Nanobody variants against a Haloarcula RelE/ParE family toxin

The target was a RelE/ParE family toxin from a type II toxin-antitoxin system of Haloarcula.

Target sequence: MADVLLAESATDELASFQPDIEQRIRDKLKQAGENPDHYLERLQGRETFKLKIGREYRAEIDWDKNEPVLRVLRIGHRDGFYDS

The binder was a 124-residue nanobody (VHH) with this starting sequence: EVQVVESGGGLVQPGGSLRLSCAASGFQSSGDSWQVAWYRQAPGNQHERVAIIISSGRTVYRDSVKGRFTISRDNAKNTGYLQMNSLKSEDTAVYYCATRIQRGLRLDGDEDYWGQGTQVTVSS

Modelled complex:
Amino acid sequence: MADVLLAESATDELASFQPDIEQRIRDKLKQAGENPDHYLERLQGRETFKLKIGREYRAEIDWDKNEPVLRVLRIGHRDGFYDS
Amino acid sequence: EVQVVESGGGLVQPGGSLRLSCAASGFQSSGDSWQVAWYRQAPGNQHERVAIIISSGRTVYRDSVKGRFTISRDNAKNTGYLQMNSLKSEDTAVYYCATRIQRGLRLDGDEDYWGQGTQVTVSS
């Protein structure tokens, strides 16, 4: 079970979503903290992980398995998420 | 204790202007991050978010109010504002201020506080 921490940019992104979407994202992040191996997928070519949030949203997460912490780096809509 | 109080509502003719204020009190020093959102609810409808100014100062508006409403805040006074110009009858609603205080970066560290609402009526 891991604590979920938000980078400043992720906090801003989360606050900008419509309230129902924000709540869905918060719920999924909590689920990922409870069982990271189940929900997190390593991003190809990166040291970070992806979390799928419904069909439309994604979070990029820095997860060091040696620490019980998920660090959410950014949250966004699936379209264009990986183009950075 | 944190308290949130709205003011500035009233009756105005279409095309008129109002400025809403949202005074927040009772939270700790400037070390806390905070954001302000304005919601509104017309009879028979659900609450809808009209505008938000987040901790960084970035603003987001509902499409129907873009260009007419401006959200701002004064961090020294812990007060948010909603300047409403070119008001239309469809803007008639009770307007609520919602303040979020972020205590650190933890997902579960936020606290949300709501005011009691202030009535805005746009009628000729």

The site on the target combined a helical surface (E8, T11, D12, L14, A15, S16, P19, E22, R26, L29 and K30) with a strand (V4, L5 and L6) and the loop residue F17. In the starting design, the binder's CDR2 lay against target D12, its framework met target A15, F17 and P19, and its CDR3 reached both the strand and the region around target R26. Numbering was sequential along each chain, with no antibody scheme applied. All structures and binding outcomes came from computed models of the complex, and none was measured.

In the first candidate, S55R+S56F was evaluated, and the resulting binder was predicted to be about as tight as the starting design. In CDR2, binder S55 had only grazed target D12, whereas R55 formed salt bridges with target E8 and D12. Binder S56, however, had hydrogen-bonded to target D12, and F56 found no lasting partner. The gain and loss may have cancelled, though neither edit was tried alone. The start remained the running best.

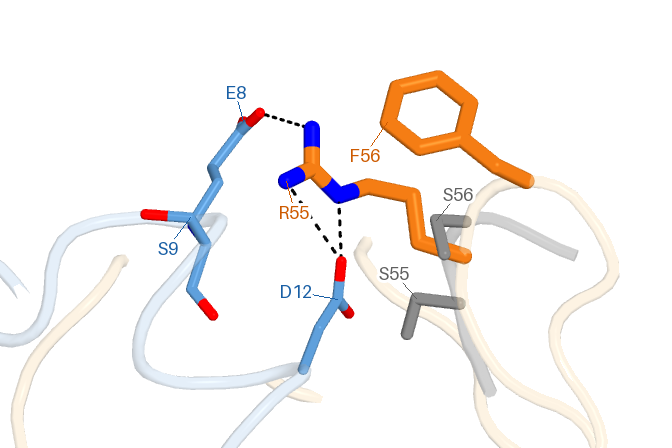
S55R+S56F is shown beside target E8, S9 and D12, with old side chains in gray, new ones in orange and target residues in blue. Throughout, dashed lines are the polar contacts of just the one model drawn; the text goes by what most predictions agree on, which may be fewer bonds.

Next to the running best, the I54H variant was predicted to bind worse. Binder I54, in CDR2, had rested against target D12, and with histidine there the complex could not be modelled reliably. A polar, rigid ring may have fitted that surface less well than an aliphatic chain. The edit was dropped.

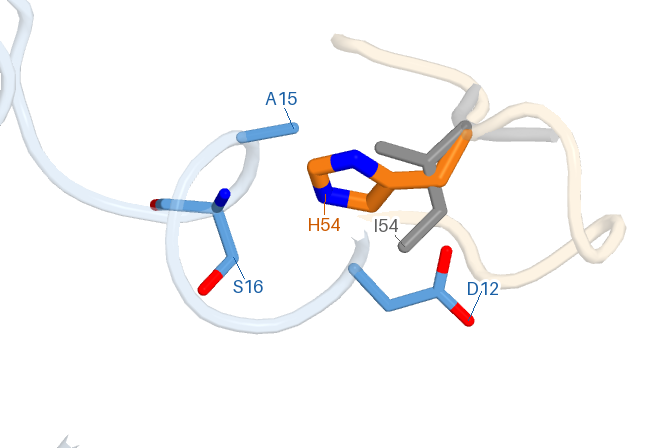
I54H is overlaid on the earlier design's pose, with target D12, A15 and S16.

Introducing L105W was predicted to leave binding about the same. This CDR3 position paired its backbone with that of target L6 both before and after the edit. Because that hydrogen bond involved only main-chain atoms, it could plausibly accommodate a much larger side chain. The binder kept L105.

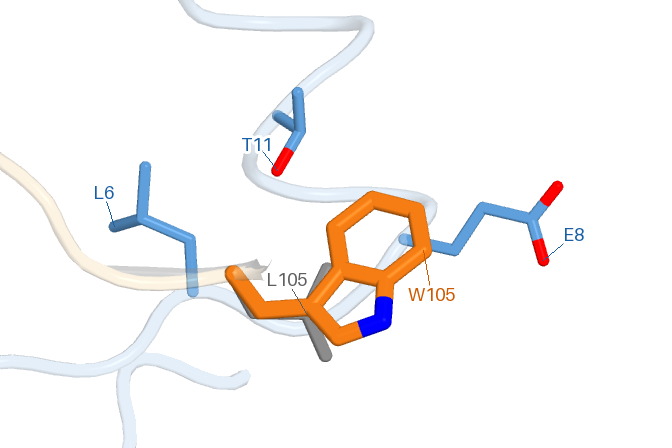
L105W is shown with target L6, E8 and T11.

The next edit was I52E, and the resulting binder was predicted to be looser than the running best. Binder I52, in CDR2, had lightly touched target A15, and the variant had no dependable placement on the target. An alanine methyl group offers nothing to offset a nearby charge, which may explain the loss. I52 was retained.

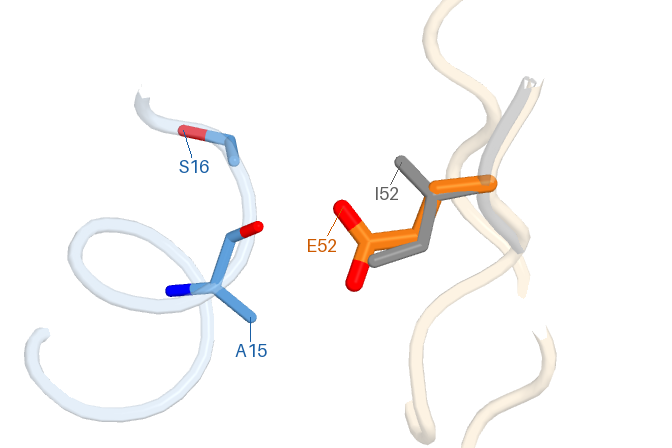
I52E is overlaid on the earlier design's pose, with target A15 and S16.

Compared with the running best, the S55N variant was predicted to bind better. Like the serine before it, binder N55 only brushed target D12. Binder R49, in the framework, gained contact with target P19, but it had also done so in the candidates that made no difference, so the contacts did not explain the improvement. S55N was carried forward.

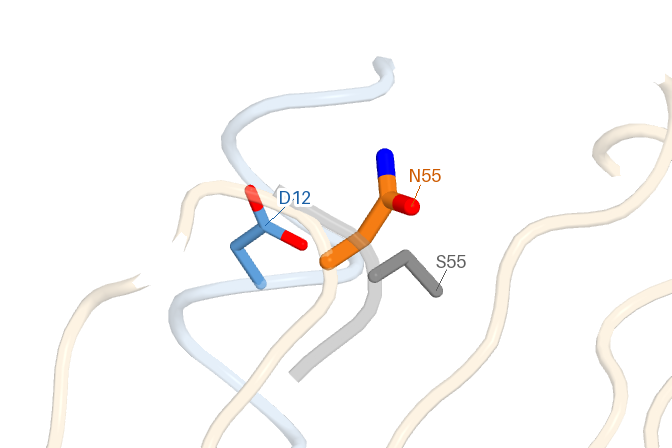
S55N is shown with target D12.

Introducing I54D lowered predicted binding sharply. The binder's isoleucine had lain against target D12, and the aspartate variant gave no trustworthy model of the complex. Putting one carboxylate beside another probably added repulsion to the loss of a nonpolar contact. The edit was discarded.

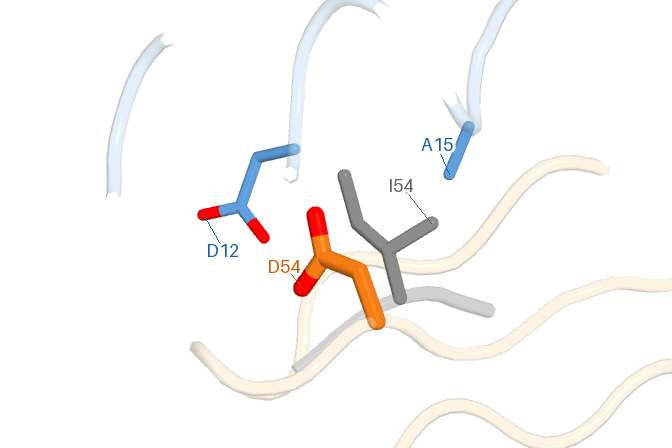
I54D is shown with target D12 and A15.

When R58Y+L107Y was evaluated, the resulting binder was predicted to be far looser than the running best. Binder R58, in CDR2, had hydrogen-bonded to target S16. Binder L107, in CDR3, had nestled among target V4, L6, R26 and L29, with backbone hydrogen bonds to target V4 and R26. The variant could not be placed with confidence. Tyrosine may have been too bulky for that largely nonpolar pocket, but this candidate could not separate the edits, and neither was kept.

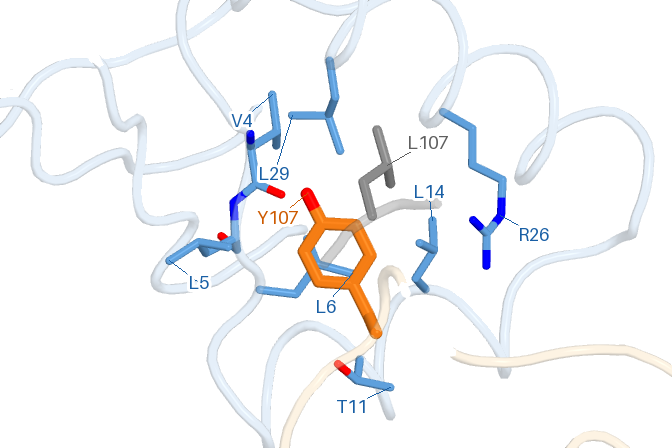
L107Y is overlaid on the earlier design's pose, with target V4, L5, L6, T11, L14, R26 and L29.

Next to the running best, the N55Q+R100D variant was predicted to bind far worse. Binder N55 had made only glancing contact with target D12, while binder R100, in CDR3, had formed a salt bridge with target E22, close to the like charge of target R26. No reliable arrangement emerged for the variant. Reversing the charge opposite target E22 was a likely cause, although N55Q may have contributed. Both edits were dropped.

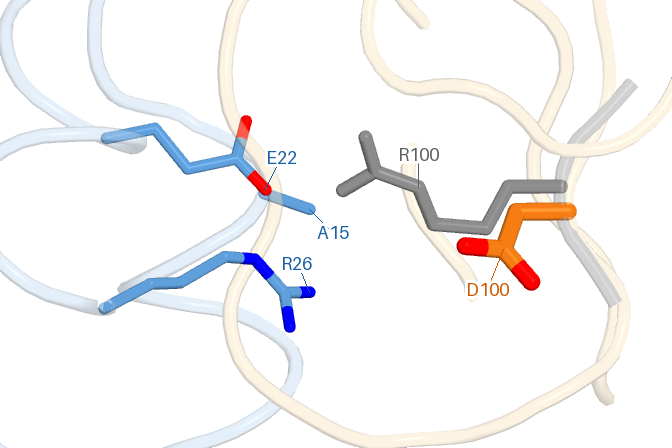
R100D is overlaid on the earlier design's pose, with target A15, E22 and R26.

Introducing I54L+Q102V raised predicted binding. Binder L54 stayed against target D12 and also reached target A15, while V102 in CDR3 only skimmed target T11, as the glutamine had. The binder's CDR1 became engaged too: S33 touched and hydrogen-bonded to target T11, and Q35 bonded to that residue's backbone. Contacts from binder R49 to target P19 and from binder L107 to target L6 were lost. The pair may have seated the binder better on the helix, though neither edit could be credited alone. Both were carried forward.

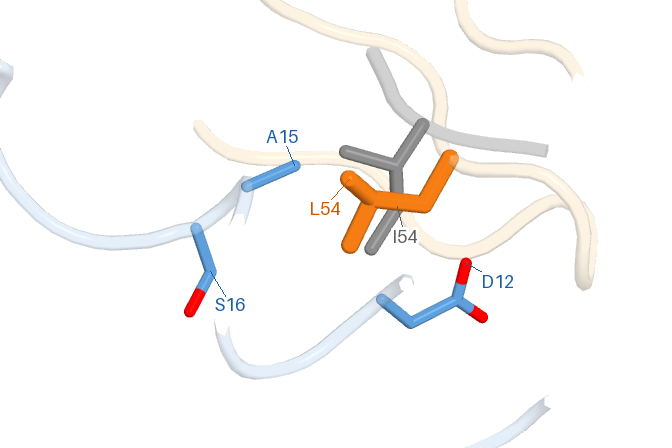
I54L is shown with target D12, A15 and S16.

L107Y was then evaluated alone, and the resulting binder was predicted to be far looser than the running best. Tyrosine kept the backbone pairing with target V4 and lay against target V4 and L6, but gave up leucine's contacts with target R26, L29 and K30. Binder S33 also let go of target T11. New contacts elsewhere, including a hydrogen bond from binder Q35 to target D12, did not compensate. The larger ring apparently could not bridge strand and helix as leucine had, and L107 stayed.

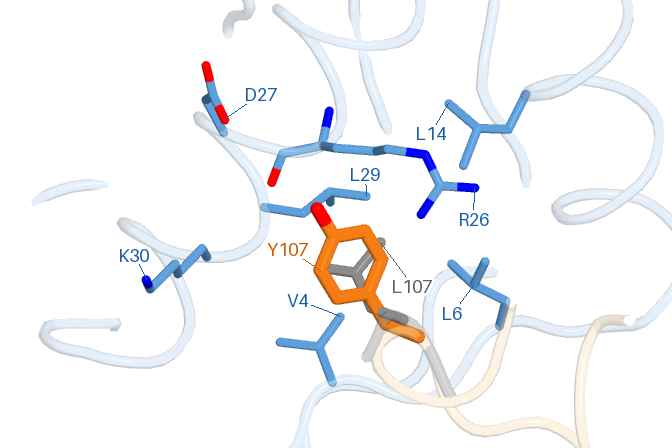
L107Y is shown with target V4, L6, L14, R26, D27, L29 and K30.

Set against the running best, the L105I variant was predicted to bind far worse. Binder L105 had paired with the backbone of target L6 and leaned on target E8, whereas the variant's position on the target was uncertain. Since tryptophan had been tolerated here in an earlier background, bulk was an unlikely cause. Isoleucine branches right next to the backbone, which may have disturbed the pairing. The edit was not kept.

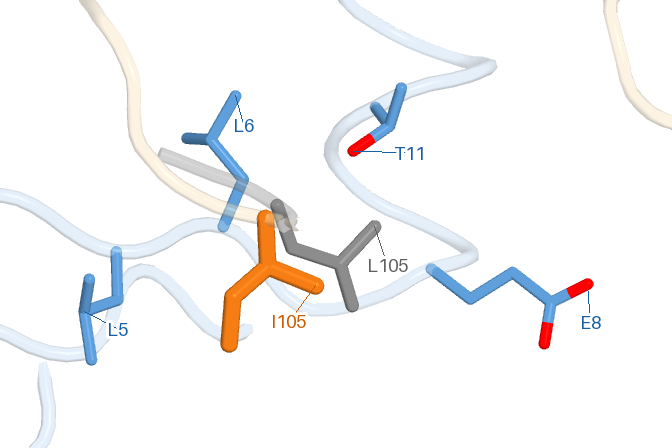
L105I is shown with target L5, L6, E8 and T11.

Introducing L107V greatly lowered predicted binding. Valine retained leucine's target partners and added target L6, so the local contacts did not explain the drop. Farther away, binder S33 and Q35 lost their hydrogen bonds to target T11. The shorter side chain may have filled the pocket less completely or shifted the binder in reaching it. Leucine again stayed.

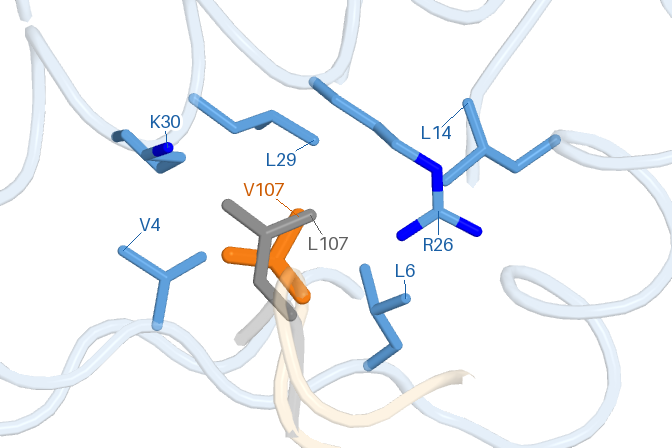
L107V is shown with target V4, L6, L14, R26, L29 and K30.

The next candidate carried R100E, and it was predicted to be a far looser binder than the running best. The edit removed the arginine that had paired with target E22, and no credible bound structure was obtained. Although target R26 was near enough to make an acid look attractive, the result suggested that complementing target E22 mattered more, consistent with the earlier candidate containing R100D. The binder kept R100.

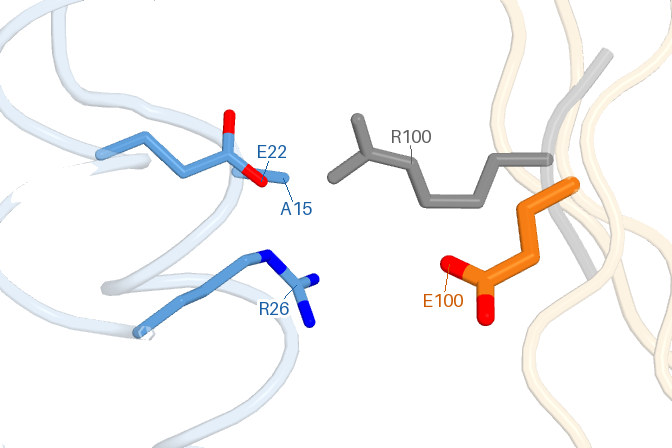
R100E is overlaid on the earlier design's pose, with target A15, E22 and R26.

Next to the running best, the I52F+L107N variant was predicted to bind far worse. Binder I52 had by now settled against target A15, and binder L107 lay among target V4, R26, L29 and K30. The variant's binding geometry was unresolved. Phenylalanine may have crowded the helix, and asparagine would have brought a polar amide into a nonpolar pocket, but their shares of the loss were unknown. Neither edit was retained.

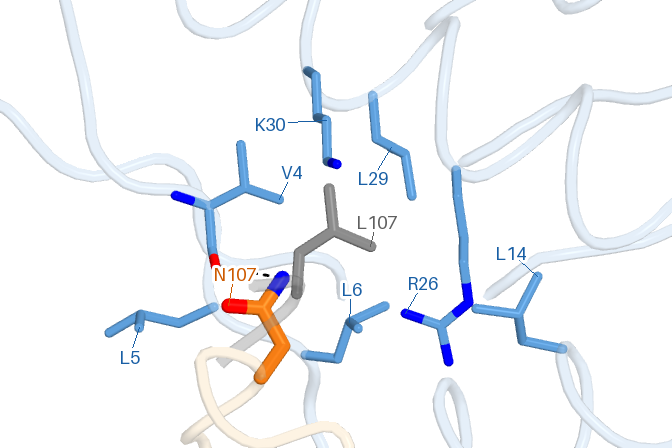
L107N is shown with target V4, L5, L6, L14, R26, L29 and K30.

Introducing Q35A was predicted to weaken binding greatly. Binder Q35, in CDR1, had hydrogen-bonded to the backbone of target T11, and alanine made no persistent contact. Binder S33 also lost target T11, and binder L107 no longer lay against target R26. New contacts, such as binder Y39 with target P19, did not make up for this. The long polar side chain probably helped position the binder on the helix, and Q35 was kept.

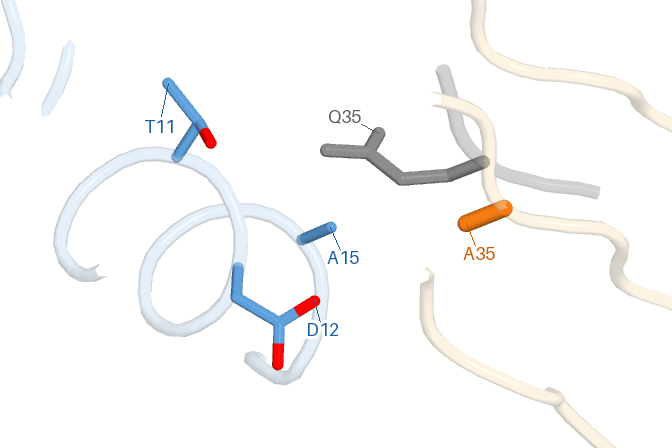
Q35A is shown with target T11, D12 and A15.

With V102L+R106I, the resulting binder was predicted to be far looser than the running best. In CDR3, L102 made fuller contact with target T11, and I106 rested on target L5 as the arginine had. Binder D108 gained a salt bridge to target K30, while binder S33 lost its close fit against target T11. These changes did not account for so large a drop, and neither edit was isolated. Both were discarded.

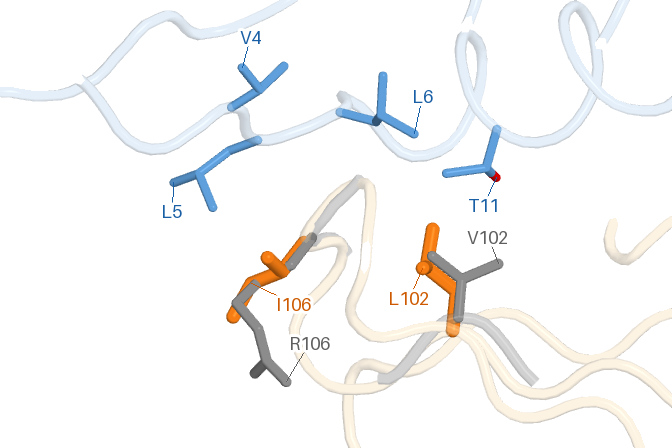
V102L+R106I is shown with target V4, L5, L6 and T11.

Compared with the running best, the D110I variant was predicted to bind far better. Binder D110, in CDR3, had formed a salt bridge with target R26 but also sat near the negative charge of target E22. Isoleucine lay against target R26 instead. Binder Q35 gained a hydrogen bond to target D12 and binder V102 closed onto target T11, while binder L54 lost target A15 and binder L107 lost its backbone bond to target R26. Relief of repulsion, together with nonpolar contact along the arginine, probably outweighed the salt bridge. D110I was carried forward.

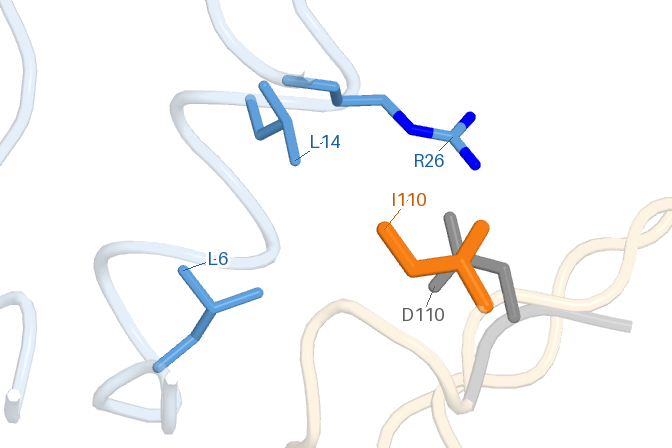
D110I is shown with target L6, L14 and R26.

Introducing R58H left predicted binding essentially intact. In the running best, binder R58 only grazed target S16, and histidine had no consistent contact. The position seemed peripheral, with little to lose through this edit. The running best was unchanged.

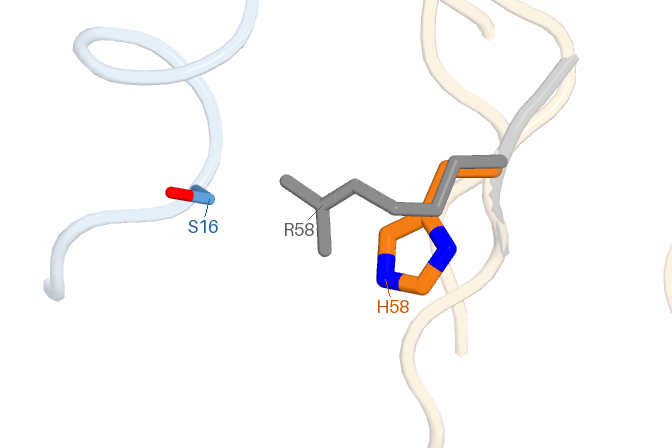
R58H is shown with target S16.

The reversion N55S was evaluated, and the resulting binder was predicted to be looser than the running best. Binder S55 kept the backbone hydrogen bond to target D12 and added a side-chain bond to it, while binder L105 lost contact with target E8. The local contacts did not explain the loss, but it agreed with the earlier preference for asparagine. N55 was retained.

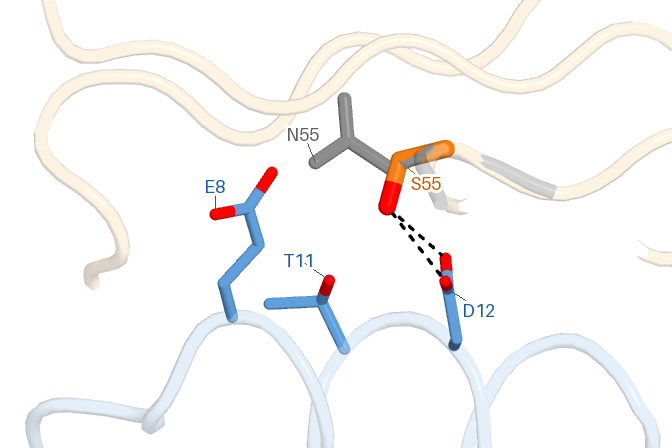
N55S is shown with target E8, T11 and D12.

The best design overall carried I54L+S55N+Q102V+D110I. It was predicted to bind far better than the start, and its interface was modelled with confidence.

Final sequence: EVQVVESGGGLVQPGGSLRLSCAASGFQSSGDSWQVAWYRQAPGNQHERVAIILNSGRTVYRDSVKGRFTISRDNAKNTGYLQMNSLKSEDTAVYYCATRIVRGLRLDGIEDYWGQGTQVTVSS

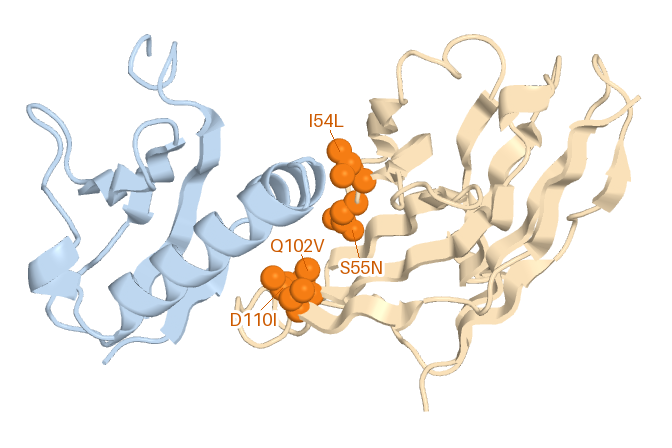
The whole final complex is shown with the target in pale blue, the binder in pale orange and side chains that differ from the start as orange spheres.

Taken together, the predictions favored a binder whose CDR3 paired with the target strand through the backbones of positions 105 and 107. Binder position 107 did best with leucine, spanning target V4, R26, L29 and K30, and both the larger tyrosine and the smaller valine were strongly disfavored. Position 105 accepted leucine or tryptophan but not isoleucine. Opposite target E22 and R26, the models preferred arginine at binder position 100 and a nonpolar isoleucine at 110, with acids best avoided at both.

Along the target helix from T11 to S16, the predictions favored hydrogen bonding from binder Q35, accompanied by S33, R49 and S56, with aliphatic side chains at binder positions 52, 54 and 102. The support for L54 and V102 applied to them as a pair. Asparagine was preferred to serine at binder position 55, while 58 tolerated histidine. The edits to avoid on this side of the binder were shortening Q35 to alanine, placing an acid at 52 or 54, and putting histidine at 54.